# Antibody replacements at an Elastase-1 interface

The target is Elastase-1: MAESRIVNEPRSKNPLVKAIRELLEHRALWLYLLTDEAAKAGADPAAFAPAAVKRCGLFQGAELVAKGGGTNSLKSLKKGLFGKPAQMVFEMDVKDVQDDRFELEFHYCPLVKAWQKQGCTDEEISNLCDWAMCGDRGIGEAYGCDLDLPKTIARGDDVCHLIYHR

The starting antibody Fv, with each chain numbered sequentially: VH: QVQLKQSGPGLVAPSQSLSITCTVSGFSSNSFGASWVRQPPGKGLEWLGVIYTSGDTYYNSALKSRLTISKDNSKSQVFLKMNSLQSEDTARYYCASFSSLRPVMQYWGQGTSVTVSA VL: DVLMTQSPLSLPVSLGDQASISCRSSQSLETEYGHYYLEWYLQKPGQSPKLLIYKLSELYSGVPNRFSGSGSGTDFTLKISRVEAEDLGVYYCFQKNYTPHTFGGGTKLEIK

Here is the predicted structure of the unmutated complex.
Amino acid sequence: MAESRIVNEPRSKNPLVKAIRELLEHRALWLYLLTDEAAKAGADPAAFAPAAVKRCGLFQGAELVAKGGGTNSLKSLKKGLFGKPAQMVFEMDVKDVQDDRFELEFHYCPLVKAWQKQGCTDEEISNLCDWAMCGDRGIGEAYGCDLDLPKTIARGDDVCHLIYHR
Amino acid sequence: QVQLKQSGPGLVAPSQSLSITCTVSGFSSNSFGASWVRQPPGKGLEWLGVIYTSGDTYYNSALKSRLTISKDNSKSQVFLKMNSLQSEDTARYYCASFSSLRPVMQYWGQGTSVTVSA
Amino acid sequence: DVLMTQSPLSLPVSLGDQASISCRSSQSLETEYGHYYLEWYLQKPGQSPKLLIYKLSELYSGVPNRFSGSGSGTDFTLKISRVEAEDLGVYYCFQKNYTPHTFGGGTKLEIK
């Protein structure tokens, strides 16, 4: 069997978690298929996909800030977007939650799983993940925060390591 | 439209180094990768290596000690350097580029004919 | 390194014939979900190679549908349903499942 550096297997078999993962896989499939069709048509997805996904993240972040009462506290971000359902879906380990710093790890990524099922190469998955993370950067920007990603499953790391900070 | 233009020497003395520049135009961004392929006269294609959009490089295992592939995103250029050339390195050298999502050799340069002779 | 062996080395045809070119790998190219990173290239006389097929069976943009790719495991085939003059040249298979990436030795499609 051909080798891949990406290891991405879920531990949970919960039916509700599986149903939510399928919706996220569907979203990831749209990103892949639209960018792949753009490439077939002669466009360069790197010229537009980061900007489009970031715009999505800015809209989501503005909505989350409003629902949290207008606060830029990262405790509010954790509550609004990284609650128990999301934690189960991505198999998260929340490390630190402060007003100005939020650190967590993902042990599973349904987006990467969707791209693996499509037969994307490790390099394709790495690029798709970089574009998808522009959404999370947009959400961070709405809170006045940067996002660091020292590790990602898409690059072959054992986790996605996310650090929101200001 | 994507175009690749190659430059470099045509005649190289034994034991000298080869440097080829591939200039890429027509992509909408600086996010591209490239592969290098050579073809000795009358023979088949031989893959030399690849540089991905990330900058990660991978090389032909037999030639790895003599090859360097690099790029300059700001100039949209990819470089091949090969040291210690011998007569069996005589070939046409191609660059081929790809967009960030489809890392397949979709656009090819015209090739650079390199002859190694005393 | 994965060895890619093509057959035949030369395939003489008449225009309008069906042509079939074989490529065999020294180890399986199948990925976890049953995908293959196998490609086919055509090099016409005096020209740079051109991509025909990627990921086993996906036609590259602008490639006529008389070309098709198939296979599994270690055995792969490129078929041309009706050979046209523009199809003449040397065909190469290429695998990207393992580093280093490797070409087959080539198959020359030529007129009888």
């Amino acid at each position: 069997m051909a080798e891949s550096r990406i290891v991405n297997e879920p531990r949970s078999k919960n039916p509700l978690v599986k149903a939510i993962r399928e919706l996220l896989e569907h979203r990831a499939l749209w990103l892949y298929l639209l960018t792949d069709e753009a490439a077939k048509a002669g466009a360069d997805p790197a010229a537009f996909a980061p900007a489009a996904v970031k715009r999505c993240g800015l809209f989501q972040g503005a909505e989350l800030v409003a629902k949290g009462g207008g606060t830029n506290s990262l405790k509010s971000l954790k509550k609004g977007l990284f609650g128990k359902p999301a934690q189960m879906v991505f198999e998260m380990d929340v490390k630190d939650v402060q007003d100005d710093r939020f650190e967590l790890e993902f042990h599973y990524c349904p987006l990467v799983k969707a791209w693996q099922k499509q037969g994307c190469t490790d390099e394709e998955i790495s690029n798709l993940c970089d574009w998808a993370m522009c959404g999370d950067r947009g959400i961070g920007e709405a809170y006045g925060c940067d996002l660091d990603l020292p590790k990602t499953i898409a690059r072959g790391d054992d986790v996605c390591h996310l650090i929101y900070h200001r | 439209q994507v175009q690749l233009k190659q430059s470099g020497p045509g005649l190289v003395a034994p034991s000298q180094s080869l440097s080829i520049t591939c200039t890429v135009s027509g992509f909408s961004s600086n996010s591209f990768g490239a592969s290098w392929v050579r073809q000795p006269p009358g023979k088949g294609l031989e893959w030399l290596g690849v540089i991905y959009t990330s900058g990660d490089t991978y090389y032909n295992s037999a030639l790895k000690s003599r090859l360097t592939i690099s790029k300059d995103n700001s100039k949209s250029q990819v470089f091949l350097k090969m040291n210690s050339l011998q007569s069996e390195d005589t070939a046409r050298y191609y660059c081929a580029s790809f967009s960030s999502l489809r890392p397949v050799m979709q656009y090819w340069g015209q090739g650079t004919s390199v002859t190694v002779s005393a | 390194d994965v060895l890619m062996t093509q057959s035949p080395l030369s395939l003489p045809v008449s225009l309008g014939d069906q042509a079939s070119i074989s490529c065999r790998s020294s180890q399986s190219l199948e990925t976890e979900y049953g995908h293959y990173y196998l490609e086919w290239y055509l090099q016409k006389p005096g020209q740079s190679p051109k991509l025909l097929i990627y990921k086993l069976s996906e036609l590259y943009s602008g490639v006529p549908n008389r070309f098709s790719g198939s296979g599994s495991g270690t055995d792969f085939t490129l078929k041309i349903s009706r050979v046209e003059a523009e199809d003449l040249g040397v065909y190469y298979c290429f695998q990207k499942n393992y580093t280093p990436h490797t070409f087959g030795g080539g198959t020359k499609l030529e007129i009888k």

Every structure and binding outcome here was predicted by computation, and none was measured.

## 1. Heavy S100P

Heavy Ser100, in CDR-H3, lay against target Asn127 and made a backbone hydrogen bond to it. With proline there, predicted binding was stronger, and this mutant became the incumbent, the design to beat.

Pro100 kept both interactions and also reached target Trp131. Its nonpolar ring probably suited that aromatic surface and may have stiffened the loop. Nearby, heavy Arg102 gained a backbone hydrogen bond to target Glu124, while heavy Leu101 lost touch with target Pro45.

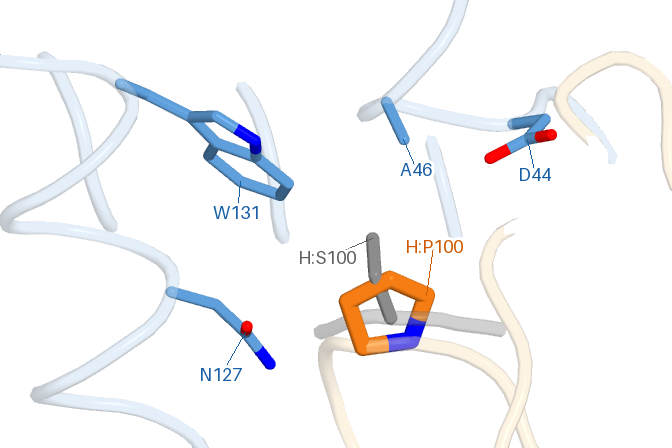
Heavy S100P near target Asn127 and Trp131, with the old side chain gray, the new one orange and target residues blue. Each close-up shows one of several predicted models, with close polar atoms joined by dashes; the text counts only contacts that most of the models share.

## 2. Light N97S

Light Asn97, in CDR-L3, rested against target Ala2. Replacing it with serine was predicted to stabilize the complex, and the replacement was carried forward.

Ser97 only grazed target Ala2 and Glu3, and heavy Ser29 lost contact with target Ala47. These contacts did not explain the gain.

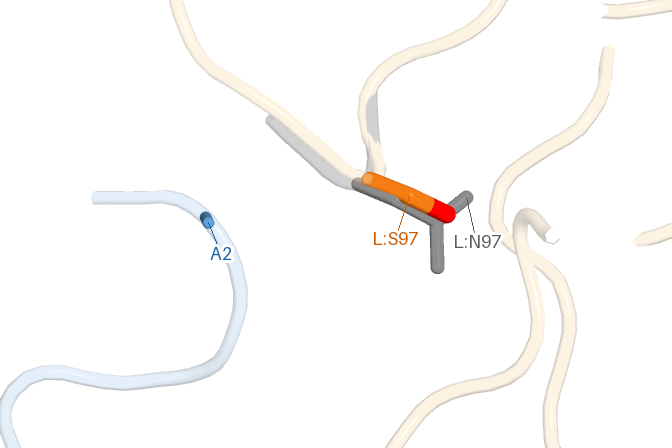
Light N97S beside target Ala2.

## 3. Light H35Y

Light His35, in CDR-L1, hydrogen-bonded to the backbone of target Lys117 and Gly119 and lay against Gln118 and Gly119. Tyrosine left predicted binding about the same, so the incumbent stayed.

Tyr35 covered the same residues and bonded to the backbone of target Lys117 and Gln118. Either polar ring could apparently serve this helix end.

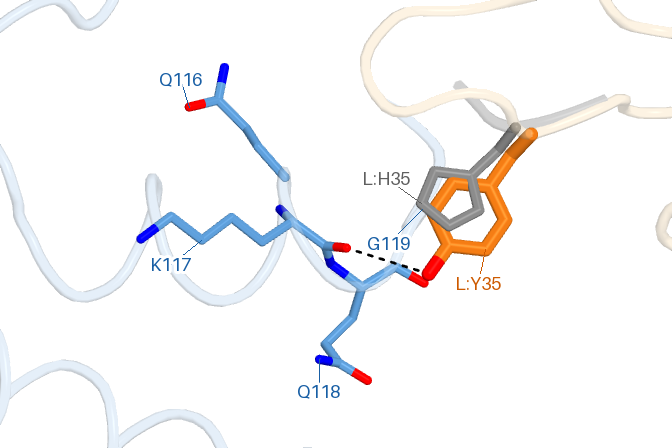
Light H35Y beside target Lys117, Gln118 and Gly119.

## 4. Heavy F98G + P103D

Both replacements fell in CDR-H3, where heavy Phe98 had no lasting target contact and heavy Pro103 leaned on target Glu124. The predicted effect was positive, and the double mutant became the incumbent.

Gly98 likewise stayed clear of the target. Asp103 hydrogen-bonded to target Thr121, made a backbone hydrogen bond to Glu124, and fitted against both and Glu123. In CDR-H1, heavy Ser28 took over from Ser29 in bonding to target Asp44. The new polar contacts plausibly outweighed the cost of placing an acid near glutamates, but glycine may also have reshaped the loop, so neither replacement could take sole credit.

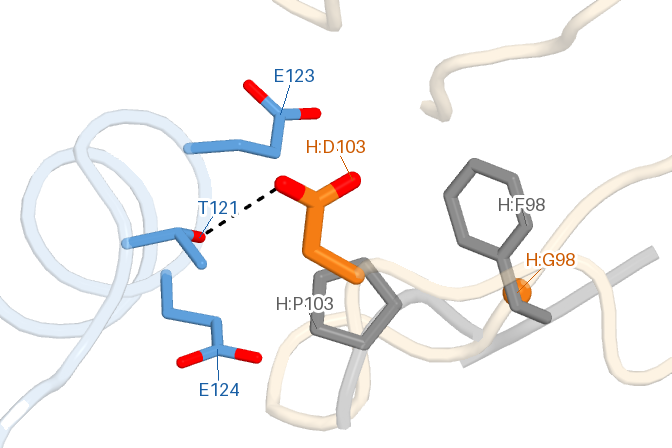
Heavy F98G + P103D with target Thr121, Glu123 and Glu124.

## 5. Heavy D103L

Leucine replaced heavy Asp103, which had bonded to target Thr121 and Glu124 and touched Glu123. Predicted binding was much weaker, and the incumbent kept aspartate.

Leu103 contacted only target Glu123. A hydrocarbon side chain cannot hydrogen-bond to threonine, which probably made it a poor match for this polar patch.

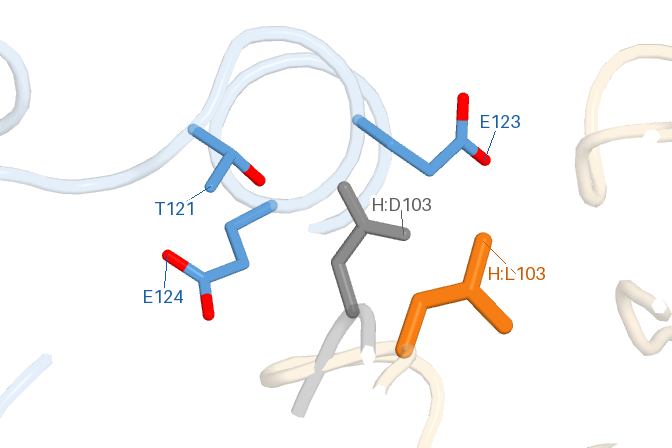
Heavy D103L near target Thr121, Glu123 and Glu124.

## 6. Heavy D56R + light Y33A

Heavy Asp56, in CDR-H2, only brushed target Arg5. Light Tyr33, in CDR-L1, hydrogen-bonded to target Lys113 and lay along Gln116 and Lys117 on the same helix. Together the replacements were predicted to destabilize the complex greatly, and both were dropped.

Arg56 pressed its positive charge close to target Arg5, while Ala33 scarcely reached Gln116. Light Tyr98 also lost its bond to the backbone of target Ala2. Charge repulsion, removal of the ring or both could have been responsible.

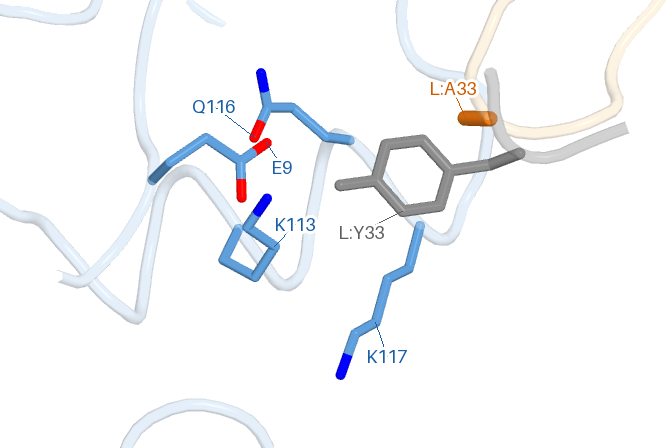
Light Y33A near target Lys113, Gln116 and Lys117.

## 7. Heavy Y58N

Heavy Tyr58, in CDR-H2, sat against target Arg5. The predicted effect of asparagine was neutral, leaving the incumbent in place.

Asn58 made no persistent contact with the target, suggesting that the tyrosine's contact had contributed little.

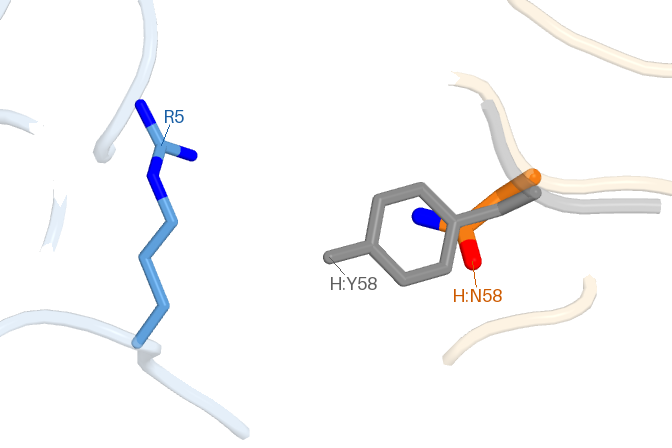
Heavy Y58N beside target Arg5.

## 8. Heavy D103V

This mutant put valine in place of heavy Asp103, the hydrogen-bonding partner of target Thr121 and Glu124. Predicted binding was weaker, and aspartate remained.

Val103 touched target Glu123 and Glu124 but made neither of aspartate's bonds. Hydrogen bonds from heavy Thr53 to target Glu123 and from light Thr99 to target Glu3 also disappeared. Staying against Glu124 may have softened the loss relative to leucine.

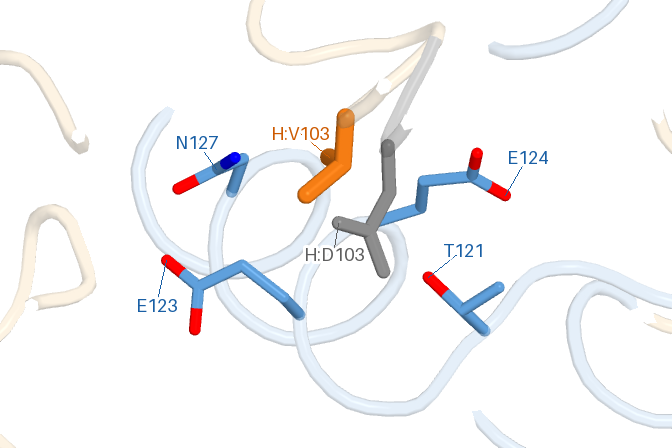
Heavy D103V near target Thr121, Glu123 and Glu124.

## 9. Light T31E + Y98I

Light Thr31, in CDR-L1, touched target Ala2. Light Tyr98, in CDR-L3, lay along target Met1, Ala2 and Glu3 and hydrogen-bonded to the backbone of Met1 and Ala2. The pair had a negative predicted effect and was set aside.

Glu31 still touched target Ala2, but Ile98 only skimmed Met1 and Glu3. A looser fit against the target's N-terminus may have mattered, as may the added negative charge, and this mutant could not separate the two.

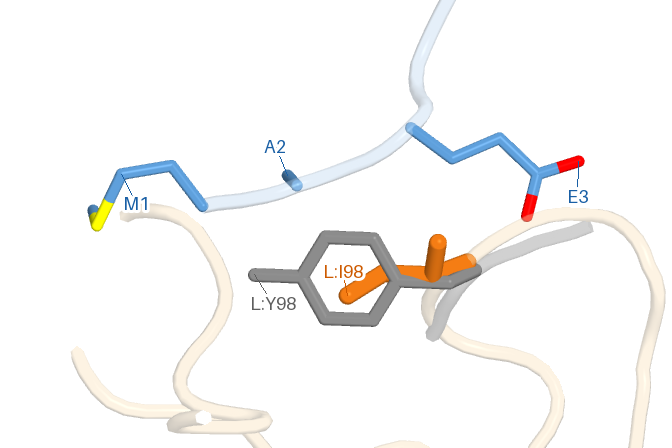
Light Y98I beside target Met1, Ala2 and Glu3.

## 10. Light Y98L

Here leucine alone replaced light Tyr98, which had covered target Met1 through Glu3 and bonded to that stretch of backbone. The modelled stability of the complex was essentially unchanged, and the incumbent stood.

Leu98 lost the hydrogen bonds but stayed against target Ala2 and Glu3, and light Ser28 gained a backbone-to-backbone hydrogen bond with target Met1. Tyrosine's bonds therefore seemed dispensable, at least when close contact survived and another residue could compensate.

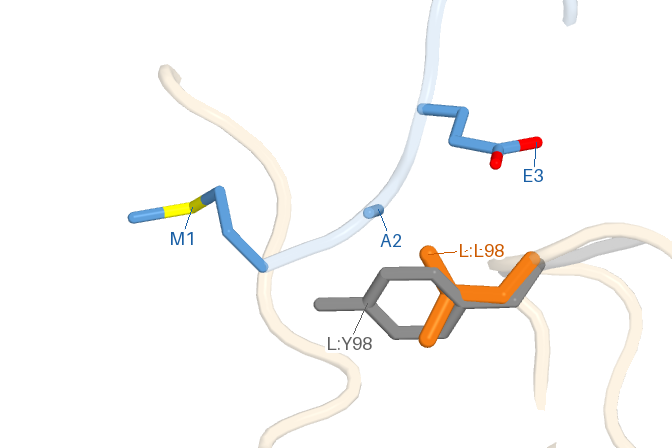
Light Y98L beside target Met1, Ala2 and Glu3.

## 11. Heavy D103A

Alanine trimmed away the carboxylate of heavy Asp103, which had nestled against target Thr121, Glu123 and Glu124. The predicted effect was strongly negative, and the incumbent was retained.

Like leucine, Ala103 touched only target Glu123. Small, medium and large nonpolar side chains had all lost ground, pointing to missing hydrogen bonds more than to size.

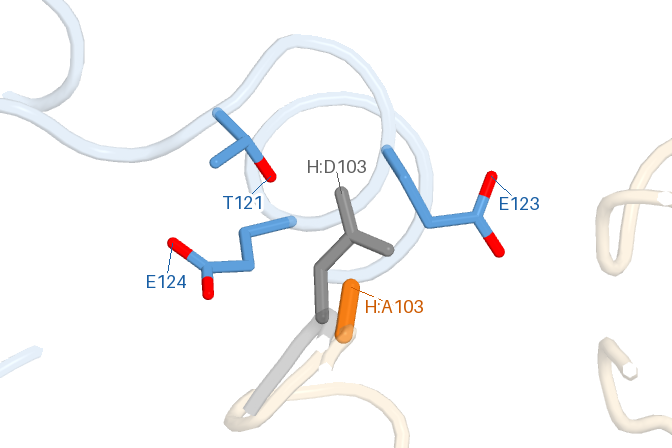
Heavy D103A near target Thr121, Glu123 and Glu124.

## 12. Light E32K

Light Glu32, in CDR-L1, sat close to the like charge of target Glu9. Reversing its charge with lysine made no appreciable difference to predicted binding, and the replacement was not kept.

Lys32 formed a salt bridge with target Glu9 and touched Met1, while heavy Arg102 lost contact with target Lys40. Salt bridges exposed to water often contribute little, which may have been the case here.

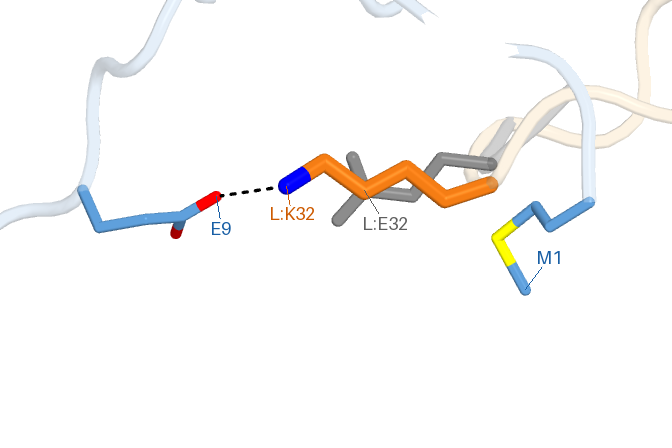
Light E32K near target Met1 and Glu9.

## 13. Light Y33V + K55Y

Light Tyr33 had bonded to target Lys113 and covered Gln116 and Lys117. Light Lys55, in CDR-L2, had formed a salt bridge with target Glu124 and a hydrogen bond to the Gly119 backbone. This mutant was predicted to destabilize the complex severely and was discarded.

Val33 touched only target Lys117, and Tyr55 offered just an uncharged hydrogen bond to Glu124. Light His35 lost its bonds to the target backbone, although heavy Thr53 gained one to target Asn127. The hold around target Gly119 had apparently loosened, with either replacement possibly to blame.

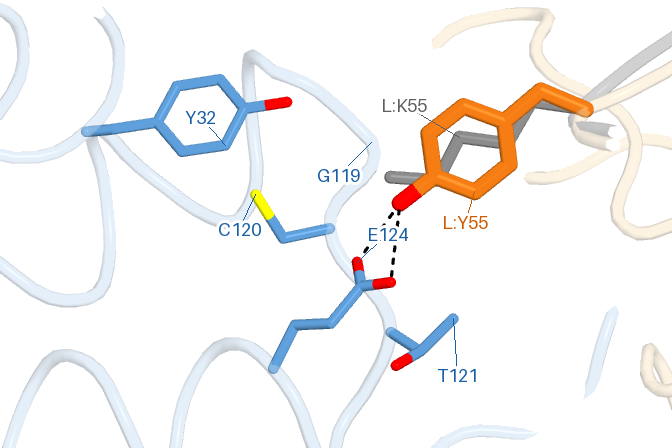
Light K55Y near target Gly119, Thr121 and Glu124.

## 14. Light Y33R

Arginine replaced light Tyr33, removing the ring that had rested on target Gln116 and Lys117 and the hydroxyl that had bonded to Lys113. Predicted binding was weaker, so tyrosine stayed.

Arg33 touched target Gln116 and formed a salt bridge with Glu9, but it also brought positive charge near Lys113. Light Glu30 lost its backbone bond to target Ala2, and light His35 its contact with target Gln118. This lysine-bearing helix seemed to prefer a neutral ring with a hydroxyl, consistent with the alanine and valine mutants.

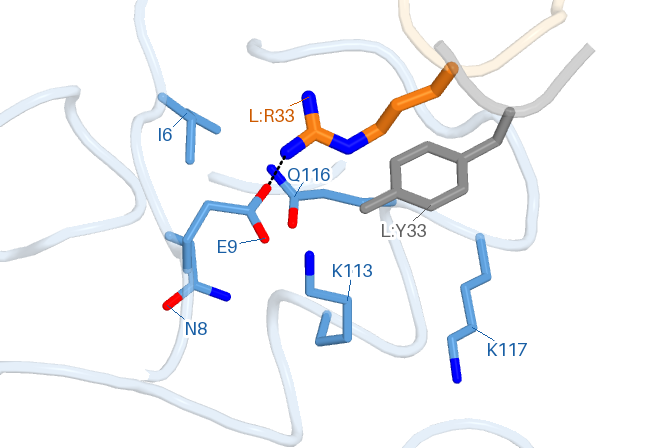
Light Y33R near target Glu9, Lys113, Gln116 and Lys117.

## What this target wants from a binder

The best design carried heavy F98G + S100P + P103D and light N97S. It had a confidently modelled interface and much stronger predicted binding than the starting antibody.

Its sequence: VH: QVQLKQSGPGLVAPSQSLSITCTVSGFSSNSFGASWVRQPPGKGLEWLGVIYTSGDTYYNSALKSRLTISKDNSKSQVFLKMNSLQSEDTARYYCASGSPLRDVMQYWGQGTSVTVSA VL: DVLMTQSPLSLPVSLGDQASISCRSSQSLETEYGHYYLEWYLQKPGQSPKLLIYKLSELYSGVPNRFSGSGSGTDFTLKISRVEAEDLGVYYCFQKSYTPHTFGGGTKLEIK

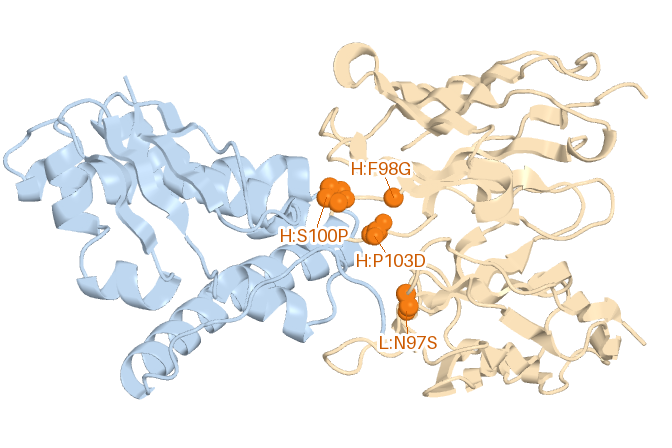
The final complex, with the target pale blue, the binder pale orange and side chains that differ from the start shown as orange spheres.

In CDR-H3, the predictions favor proline at heavy 100, against target Asn127 and Trp131, and a hydrogen-bonding aspartate at heavy 103, beside target Thr121 and Glu124. Between them, heavy Leu101, never varied, supplied nonpolar contact with target Thr35, Leu128 and Trp131. Heavy Gly98 was never assessed alone.

On the light chain, they favor tyrosine at 33 against the target's Lys113 helix, a polar ring at 35 for the neighboring target backbone, and serine over asparagine at 97. Light Lys55, paired with target Glu124, appears worth keeping, though it was only replaced in combination. Heavy 58 and light 32 tolerated the alternatives tried, and light 98 accepted leucine.

The predictions argue against nonpolar side chains at heavy 103, against giving up the ring at light 33 and, more tentatively, against positive charge at heavy 56 beside target Arg5. Neither new salt bridge to target Glu9 came with stronger predicted binding.